# A nanobody on the phenylalanine-rich strands of a Symploca calcium-binding protein

## The target surface under the binder

The surface in question was a greasy one with an acidic rim. Neighboring strands of the target offered phenylalanines and other hydrophobic side chains, a tryptophan sat in a loop beside them, and several glutamates lay close by. The target was a calcium-binding protein from an unclassified Symploca, and the binder was a nanobody that covered this patch mostly with its long CDR3. Every structure here was computed, and every shift in binding was a prediction, not a laboratory measurement.

Target sequence: MSYFLRLISLEANQTGADGFFNDDDETYIQLNGERIWEDDLETGDVVFFDDTDGFVDDIENSFFFEDFVTVSLYDEDEGLFGITEVGGNDDFLGSHIIQPTTIEPFIEVINLSESGSEYTLTYEVTSWLAV

Starting nanobody: QVQLQESGGGLVQAGGSLRLSCTTSGLTSNLKMVSWFRQAPGEEREFVGAIYWSGGSTDYADSVKGRFTISRDNAKNTFYLQMNSLKTEDTAVYYCAAFLFLPGSGTIAKVYWGQGTQVTVSS

Backbone model:
């Protein structure tokens, strides 16, 4: 079964348990391991995905998948002295498997809460029926 | 930067024919397919048909099978929707869309939409 994914919003309820993360670290979204969106987020920020801002290569907020897709959130570590090639490892902030069980459009709200952080992601899934 | 622009829409009488064009730029070798969708007022956008990049096979919605044909002209970077035996229920805004595989996934595609072209079929 084929589907369209559209991101609606991402709320940064807590960007780190004790403030270890800073505004030099980017938050990014992956679909099946591929980075598709990134931005600098602070606690209290809400992103609405209503334009191409933050989307990698200015891609549109419309993604096609079959059966299921894994959405993952990371915080990019710049490493020592602001050089990502030295000593930096990205923090995993959570993941969710989107596996629709209906042909009707739906909106889902999920929480991603790893590494002392808490984010709320909202997205829409619509089915595509090829004949 | 991938861009799609539809053209060729207009007013046509029932039983008539119309050809839509989807002129593209910035498509890459990871193109999966180009599809046509349509949306009538107050309705959700619905699938019309697709042409797959590899092999050039086509698929169509049941409501248009035998009346609509999708083709491509690689030299002009243009995809066509030939619409024959038009009915008033074919009245809609028609969109083309390009589906490009994300690198390394092979199962997820990013989707690029055109701006749409109006087709109005009068009785």
């Amino acid at each position: 079964m084929s589907y369209f994914l559209r991101l609606i919003s991402l709320e940064a309820n807590q960007t780190g348990a004790d403030g270890f993360f800073n505004d030099d670290d980017e938050t990014y979204i992956q679909l099946n391991g591929e980075r598709i969106w990134e931005d600098d987020l602070e606690t209290g920020d809400v992103v609405f995905f209503d334009d191409t801002d933050g989307f990698v290569d200015d891609i549109e907020n419309s993604f096609f998948f079959e059966d299921f897709v894994t959405v993952s959130l990371y915080d990019e570590d710049e490493g020592l002295f602001g050089i990502t090639e030295v000593g930096g490892n990205d923090d995993f902030l959570g993941s969710h498997i989107i596996q629709p069980t209906t042909i009707e459009p739906f909106i889902e709200v999920i929480n991603l809460s790893e590494s002392g952080s808490e984010y709320t992601l909202t997205y829409e899934v619509t089915s595509w029926l090829a004949v | 930067q991938v861009q799609l622009q539809e053209s060729g829409g207009g007013l046509v009488q029932a039983g008539g024919s119309l050809r839509l064009s989807c002129t593209t730029s910035g498509l890459t070798s990871n193109l999966k397919m180009v599809s046509w969708f349509r949306q009538a007022p107050g309705e959700e956008r619905e699938f019309v048909g697709a042409i797959y990049w590899s092999g050039g096979s086509t698929d169509y919605a049941d409501s248009v099978k035998g009346r609509f044909t999708i083709s491509r002209d690689n030299a002009k970077n243009t995809f066509y929707l030939q619409m024959n035996s038009l009915k008033t229920e074919d009245t809609a805004v028609y969109y083309c869309a390009a589906f490009l595989f994300l690198p390394g996934s092979g199962t997820i595609a990013k989707v690029y939409w055109g701006q749409g072209t109006q087709v109005t079929v009068s009785s």

Residues were numbered sequentially along each chain. In the starting pose, the binder's framework residues F37 and F47 packed against the target's W128, and F37 also reached the target's F4. Framework W113 packed on F4 too, and hydrogen-bonded to the target's E60 and S62. CDR3 did the rest, running alongside the target strand that holds S62, F63 and F64. This starting design was the first reference.

## CDR3 against the target's F4, E34 and F64

The first candidate carried four CDR3 substitutions: F to Y at position 99, L to G at 102, T to L at 107 and Y to V at 112. In the reference, F99 packed on the target's F4 and F64, L102 on E34 and I36, T107 hydrogen-bonded to N32, and Y112 only grazed I59 and E60. The candidate was predicted to weaken binding greatly, so the reference stood. The model no longer placed the binder with confidence, leaving no new contacts to read. One likely contributor was glycine at 102, which has no side chain to cover I36.

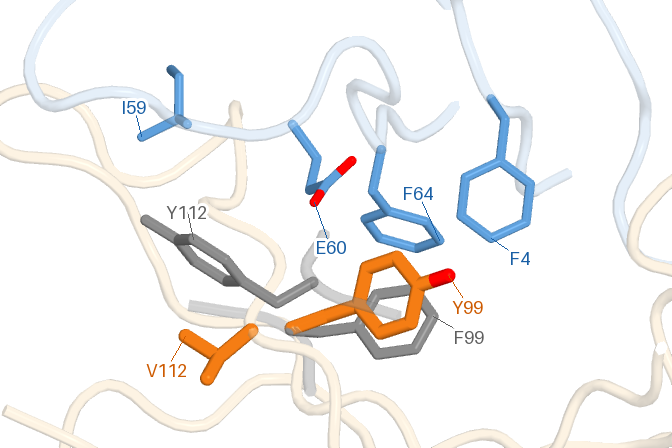
Close-up of F to Y at position 99 and Y to V at position 112, with the old side chains in gray, the new ones in orange and the target's F4, I59, E60 and F64 in blue. Here and below, any dashes link polar atoms that lie close in one sampled model; the description keeps to bonds found in a majority of the models.

The next candidate combined F to L at position 99, L to I at 102 and G to R at 104. The first two positions held the packing just described, while G104 lay lightly against the target's E34. It ranked far worse than the reference and was set aside. Again no reliable pose emerged. Leucine is hydrophobic but not aromatic, which may have suited the target's F4 and F64 less well; the three changes could not be separated.

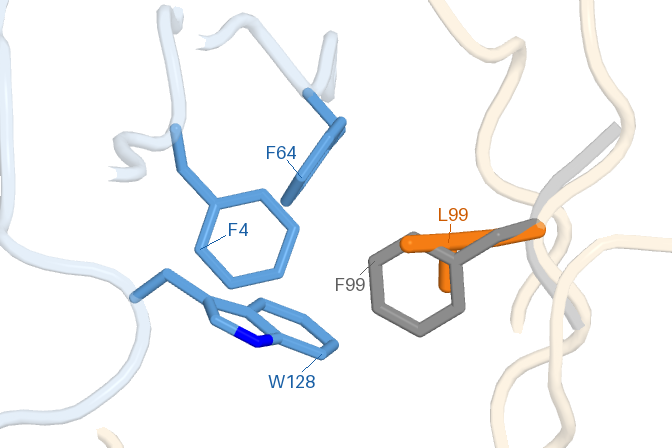
Close-up of F to L at position 99, with the target's F4, F64 and W128.

Then came L to V at position 102, P to N at 103, G to A at 104 and A to I at 109. P103 and G104 had only light contact with the target's E34. A109 packed on F64 and paired with it backbone to backbone. This candidate scored far below the reference, which was kept. The binder's placement became uncertain, and a plausible factor was the bulk of isoleucine at 109, where a small alanine had sat against F64.

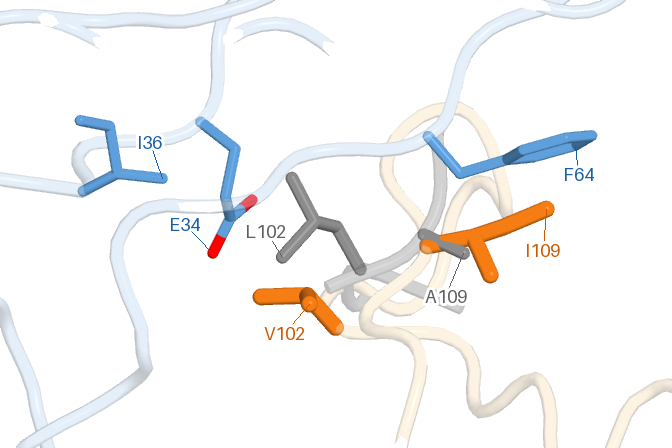
Close-up of A to I at position 109 and L to V at position 102, with the target's E34, I36 and F64.

## CDR2, CDR3 and the target's S62 to F64 strand

A candidate with D to V at position 59, S to E at 105 and V to I at 111 followed. D59, in CDR2, had no lasting contact with the target, and S105 merely brushed E34. V111 was busier: it packed on F4, S62, F63 and F64 and shared a backbone-to-backbone hydrogen bond with S62. The set was predicted to be strongly deleterious, and the reference was unchanged. No dependable pose was found. Glutamate at 105 would have brought a negative charge near the target's own E34, a likely source of repulsion.

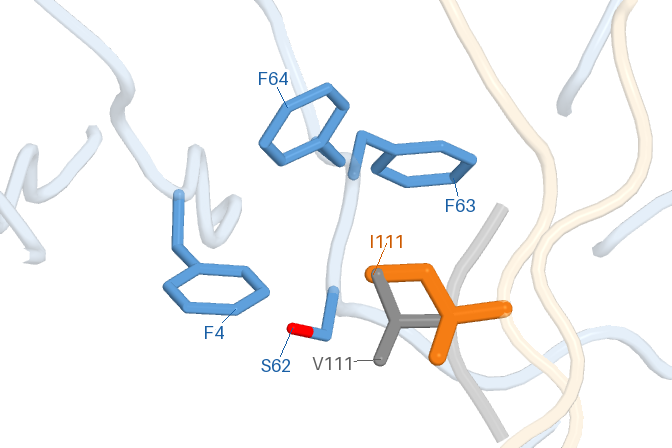
Close-up of V to I at position 111, with the target's F4, S62, F63 and F64.

Next, D to S at position 59 was paired with L to P at 102. The former sat away from the target; the latter replaced the leucine that packed on E34 and I36. The pair ranked much worse than the reference, which stayed in place, and the pose lost its confidence. Because D59 made no steady contact, suspicion falls on proline, whose rigid ring may have disturbed the loop, though neither substitution was tested alone.

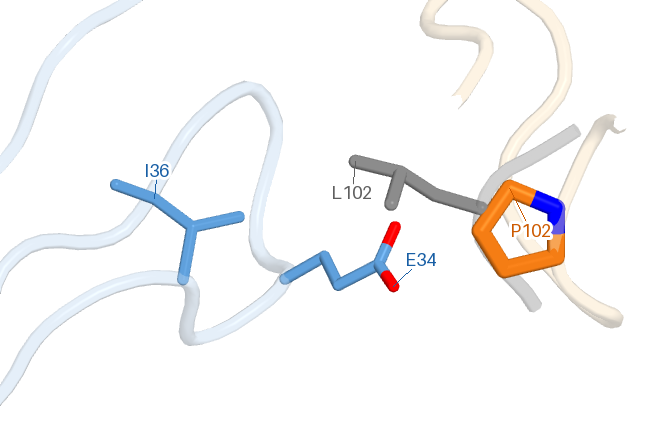
Close-up of L to P at position 102, with the target's E34 and I36.

Another candidate joined M to F at position 33, in CDR1, with L to I at 102 and T to D at 107. M33 packed on the target's F64 and W128, L102 on E34 and I36, and T107 hydrogen-bonded to N32. Predicted binding fell sharply, and the reference was retained. With no trustworthy pose, the contacts could not say which change mattered. Aspartate did add negative charge to a neighborhood that already held the target's acidic side chains, which may have hurt.

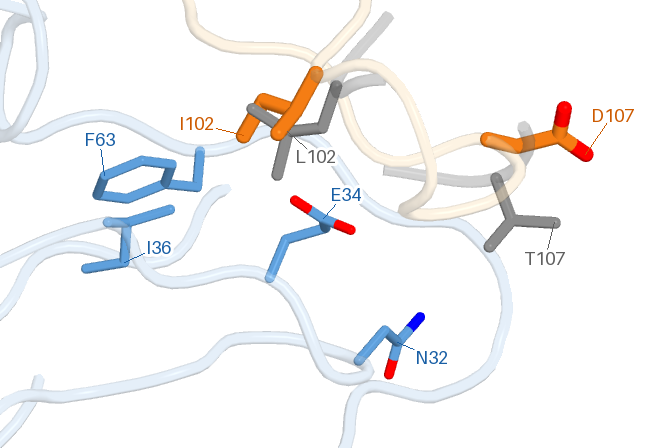
Close-up of L to I at position 102 and T to D at position 107, with the target's N32, E34, I36 and F63.

The following candidate took A to V at position 109, K to R at 110 and Y to R at 112. In the reference, A109 paired with and packed on the target's F64, K110 packed on I59 and F63, and Y112 skimmed I59 and E60. It was predicted to be far less favorable than the reference, which was carried on. The pose was lost here as well. Arginine at 110 kept lysine's positive charge, so a likelier difficulty was giving up the aromatic ring at 112, but this remains a guess.

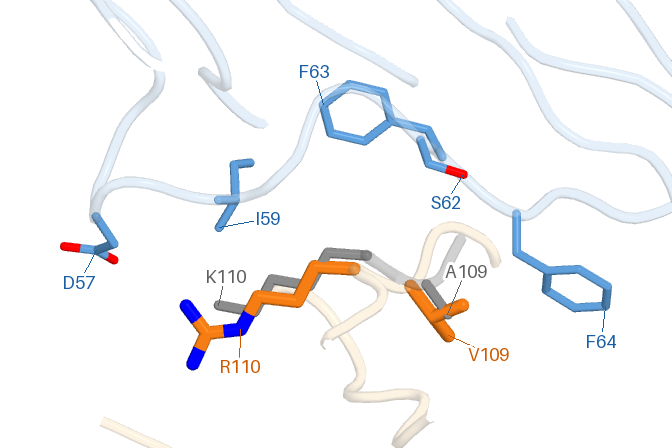
Close-up of K to R at position 110 and A to V at position 109, with the target's D57, I59, S62, F63 and F64.

P to Y at position 103 and V to L at 111 came next. P103 touched the target's E34 only lightly, whereas V111 packed on F4, S62, F63 and F64 and held its backbone pairing with S62. The candidate scored far below the reference, which remained. Its binding pose was not resolved. Leucine is larger than valine, and the crowded spot at 111 may not have had room for it; tyrosine at 103 could equally have been at fault.

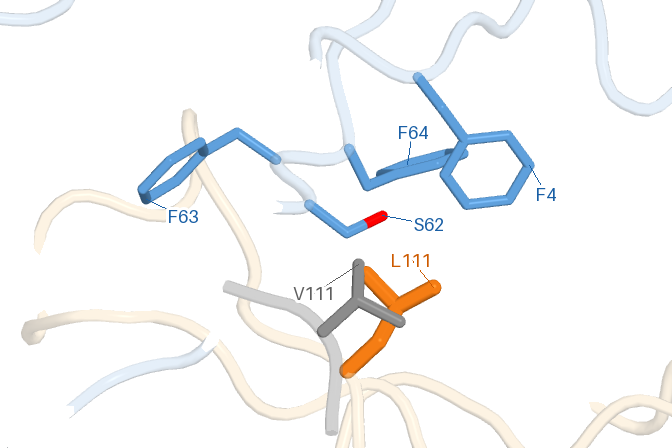
Close-up of V to L at position 111, with the target's F4, S62, F63 and F64.

## The stretch of CDR3 from position 99 to position 112

One candidate brought F to M at position 99, I to W at 108 and Y to T at 112. F99 packed on the target's F4 and F64, I108 on N32, F65 and V69, and Y112 had slight contact with I59 and E60. It was predicted to weaken binding by a wide margin, and the reference held. No confident arrangement came back. Tryptophan is much bulkier than isoleucine, so poor fit at 108 was one reasonable suspicion among three.

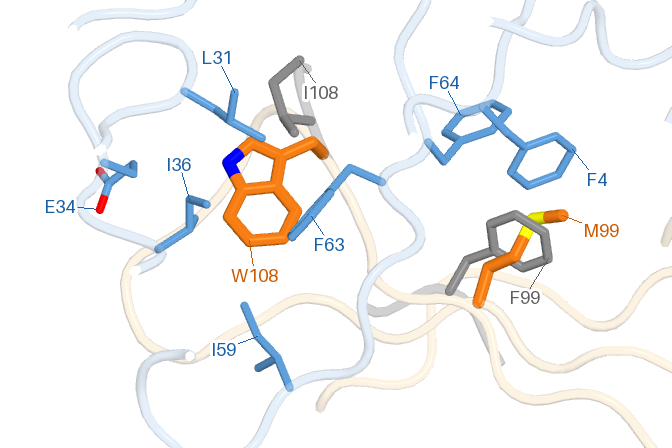
Close-up of I to W at position 108 and F to M at position 99, with the target's F4, L31, E34, I36, I59, F63 and F64.

F to M at position 99 appeared again, this time with I to A at 108 and A to D at 109. The same packing at 99 and 108 was at stake, along with the contact between A109 and the target's F64. The candidate ranked far worse, leaving the reference as it was. The pose was once more unreliable. Aspartate would have set a charge against a phenylalanine, a poor chemical match and a probable part of the loss.

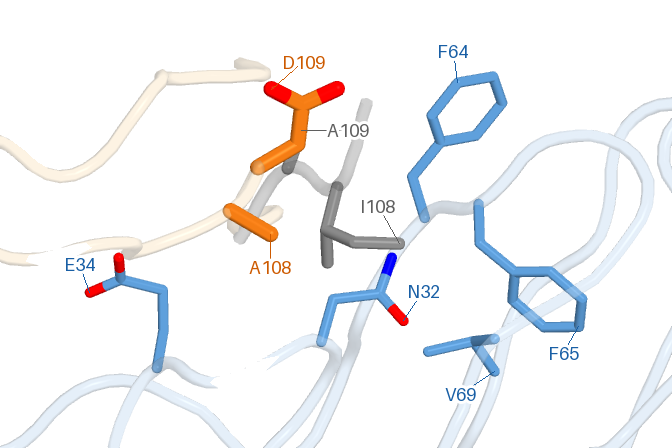
Close-up of I to A at position 108 and A to D at position 109, laid onto the earlier design's pose, with the target's N32, E34, F64, F65 and V69.

The next candidate had G to R at position 104, G to A at 106 and A to Y at 109. G104 brushed the target's E34, G106 had no steady contact, and A109 packed on and paired with F64. This one was predicted to strengthen binding, and it became the new reference. R104 now packed on E34 and formed a backbone hydrogen bond to it, while Y109 kept both of its links to F64. Y112 gained a side-chain hydrogen bond to the backbone of D58. Some packing was lost: L102 on I36, I108 on N32 and K110 on F63. Opposite charges at 104 and E34, and an aromatic partner for F64, probably helped, although their shares were not separated.

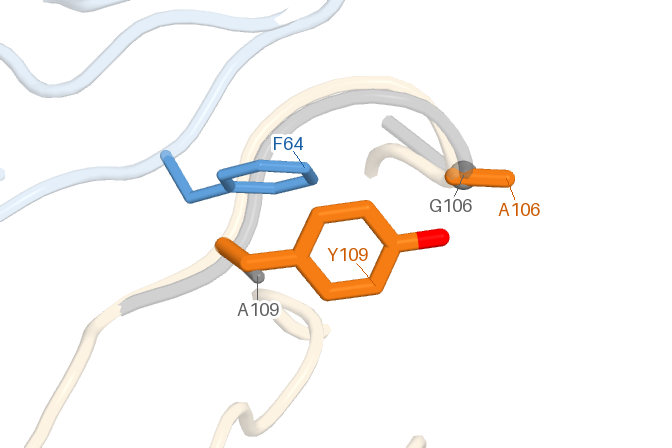
Close-up of A to Y at position 109 and G to A at position 106, with the target's F64.

## CDR1, CDR3 and the target's W128, E66 and N32

From this new reference, a candidate exchanged F for W at position 99 and K for R at 110. F99 now packed on the target's F4, F64 and W128, and K110 on I59. The prediction was strongly deleterious, so the reference did not change. The placement lost its confidence. Tryptophan is aromatic but larger than phenylalanine, and may have been too big for a site already filled.

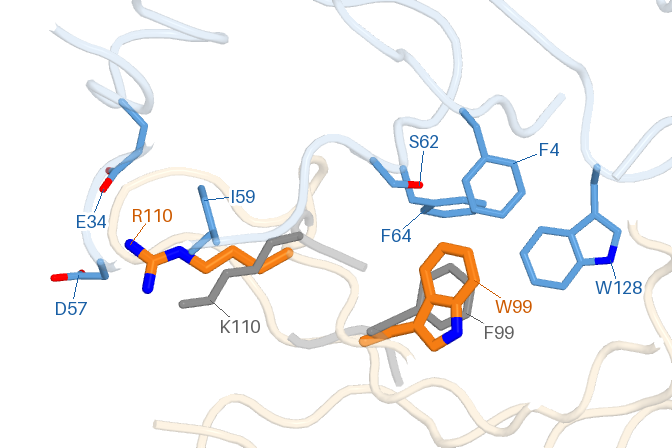
Close-up of K to R at position 110 and F to W at position 99, with the target's F4, E34, D57, I59, S62, F64 and W128.

Four substitutions followed together: K to Y at position 32 in CDR1, G to D at 55 in CDR2, and F to P at 101 and I to V at 108 in CDR3. K32 only skimmed the target's E66, positions 55 and 101 had no steady contact, and I108 packed on L31 in the current pose. The candidate ranked better and became the reference. V108 packed on N32, F65 and V69, L102 regained I36, and P103 packed on E34. In exchange, S105 lost its backbone hydrogen bond to E34 and its packing there, and Y112 lost its bond to D58. Valine's smaller size may have eased the fit at 108, but the other three changes could also have contributed.

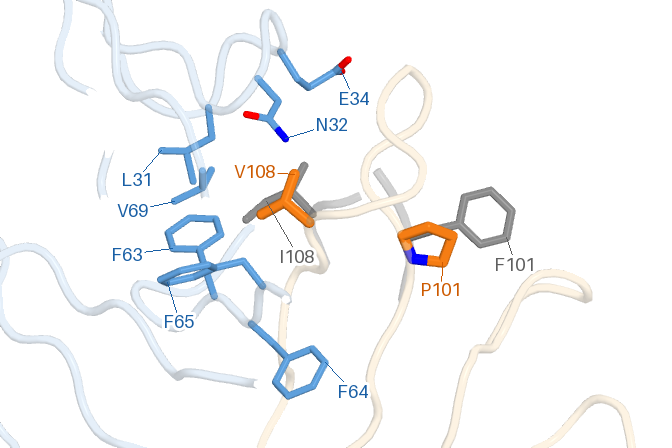
Close-up of I to V at position 108 and F to P at position 101, with the target's L31, N32, E34, F63, F64, F65 and V69.

Another candidate combined L to A at position 102, R to I at 104, Y to F at 109 and Y to N at 112. L102 packed on the target's E34 and I36, R104 packed on and hydrogen-bonded to E34, Y109 held F64, and Y112 packed on E60. It scored far below the reference, which was kept, yet this time the pose stayed readable. A102 no longer reached I36, and N112 only grazed E60. I104 and F109 preserved the listed contacts of their predecessors, and S105 even gained contacts with N32 and E34. The smaller side chain at 102 and the loss of positive charge facing E34 were likely costs.

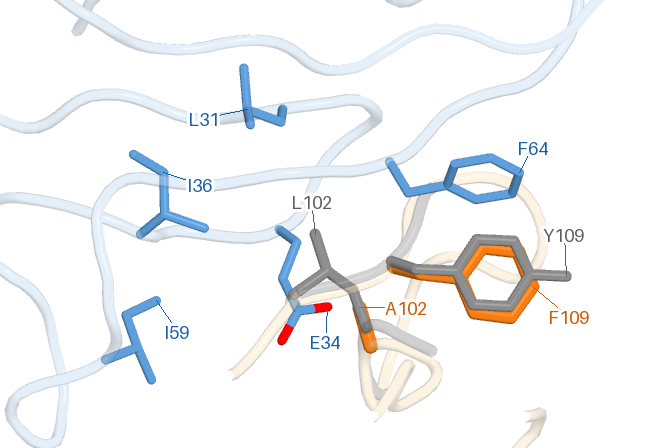
Close-up of Y to F at position 109 and L to A at position 102, with the target's L31, E34, I36, I59 and F64.

Y to H at position 32 was then tried with T to A at 107. Y32 merely brushed the target's E66, while T107 hydrogen-bonded to N32. The pair was predicted to be neutral, and the reference stayed. H32 made no steady contact, and A107 lay lightly near N32, F64, F65 and E66. The hydrogen bond at 107 therefore seemed to carry little weight, unless the two effects cancelled.

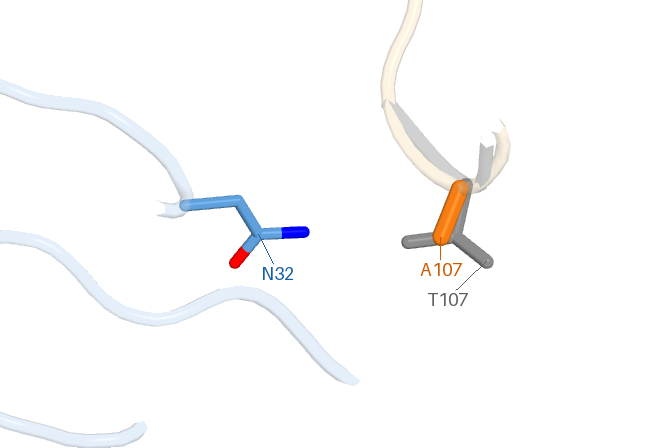
Close-up of T to A at position 107, with the target's N32.

## CDR3 positions 107 to 110 and the target's paired strands

A further candidate paired Y to F at position 109 with K to Y at 110. Y109 packed on the target's F64 and paired with its backbone; K110 packed on I59. The candidate was predicted to be beneficial and took over as the reference. F109 retained both links to F64, and Y110 packed on F63 as well as I59. L102 shifted its packing from I36 to L31, R104 lost its backbone bond to E34, and T107 traded its bond with N32 for a backbone-to-backbone one with E66. A larger, aromatic side chain at 110 plausibly explained the added hydrophobic packing.

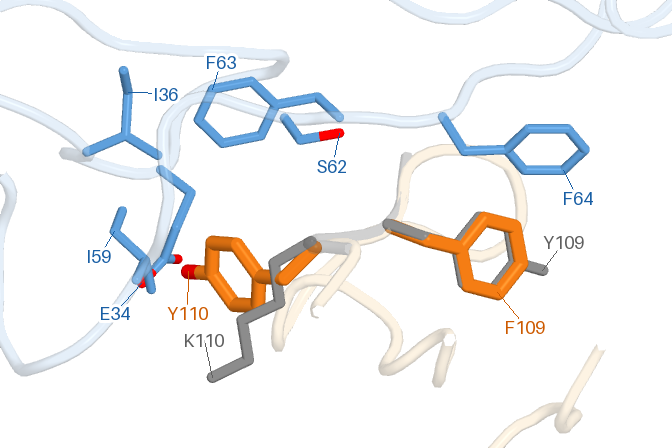
Close-up of K to Y at position 110 and Y to F at position 109, with the target's E34, I36, I59, S62, F63 and F64.

T to I at position 107 and F to Q at 109 were tested next. T107 held its backbone pairing with the target's E66, and F109 packed on and paired with F64. The candidate ranked far worse, and the reference was not replaced. No confident pose remained. Glutamine is polar and lacks an aromatic ring, making it a probable poor partner for F64, though isoleucine at 107 was not ruled out.

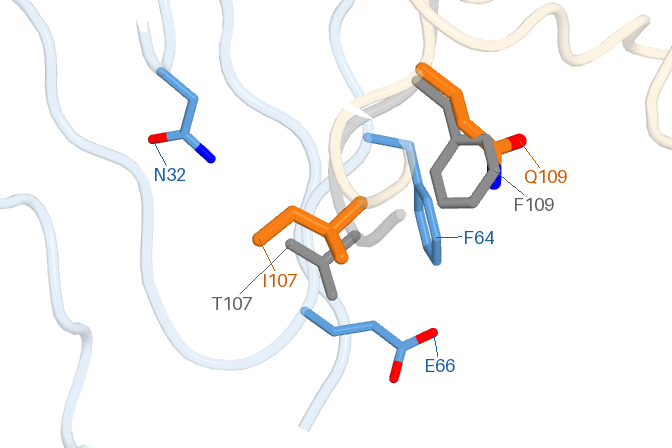
Close-up of F to Q at position 109 and T to I at position 107, with the target's N32, F64 and E66.

## The whole interface

The best design overall was therefore the one that carried F109 and Y110 on top of the earlier accepted substitutions. It was predicted to bind far more strongly than the starting nanobody.

Best design: QVQLQESGGGLVQAGGSLRLSCTTSGLTSNLYMVSWFRQAPGEEREFVGAIYWSDGSTDYADSVKGRFTISRDNAKNTFYLQMNSLKTEDTAVYYCAAFLPLPRSATVFYVYWGQGTQVTVSS

In its confident modelled pose, R104 formed a salt bridge with the target's E34 and a side-chain hydrogen bond to the backbone of G33.

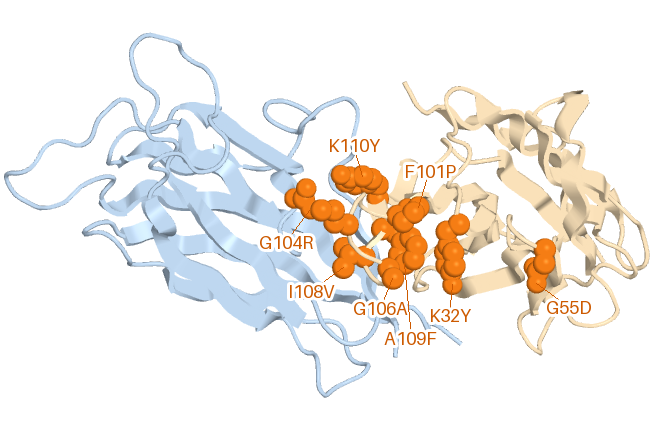
The whole final complex, with the target in pale blue, the binder in pale orange and the side chains that differ from the start as orange spheres.

## What this target wants from a binder

The predictions favored aromatic side chains against the target's phenylalanines. At 109, tyrosine and phenylalanine both appeared in improved designs, while isoleucine, valine, aspartate and glutamine appeared only in poor ones. At 110, tyrosine accompanied a gain and arginine two losses. Phenylalanine at 99 was never bettered by tyrosine, leucine, methionine or tryptophan, but none of these was tried alone.

Medium-sized hydrophobic residues suited the neighboring sites. Leucine at 102 outlasted glycine, alanine, valine, isoleucine and proline, and valine at 111 outlasted isoleucine and leucine. At 108, valine came with a gain, while tryptophan and alanine came with losses. Tyrosine at 112 also survived every replacement.

Near the target's E34, a positive charge looked useful: arginine at 104 belonged to an improved design, though it had failed earlier in other company. Added acid at 105 or 107 is best avoided. Position 107 otherwise tolerated alanine in a neutral pair. Since every candidate changed at least two residues, these preferences remain predictions about combinations, and single substitutions would be needed to settle them.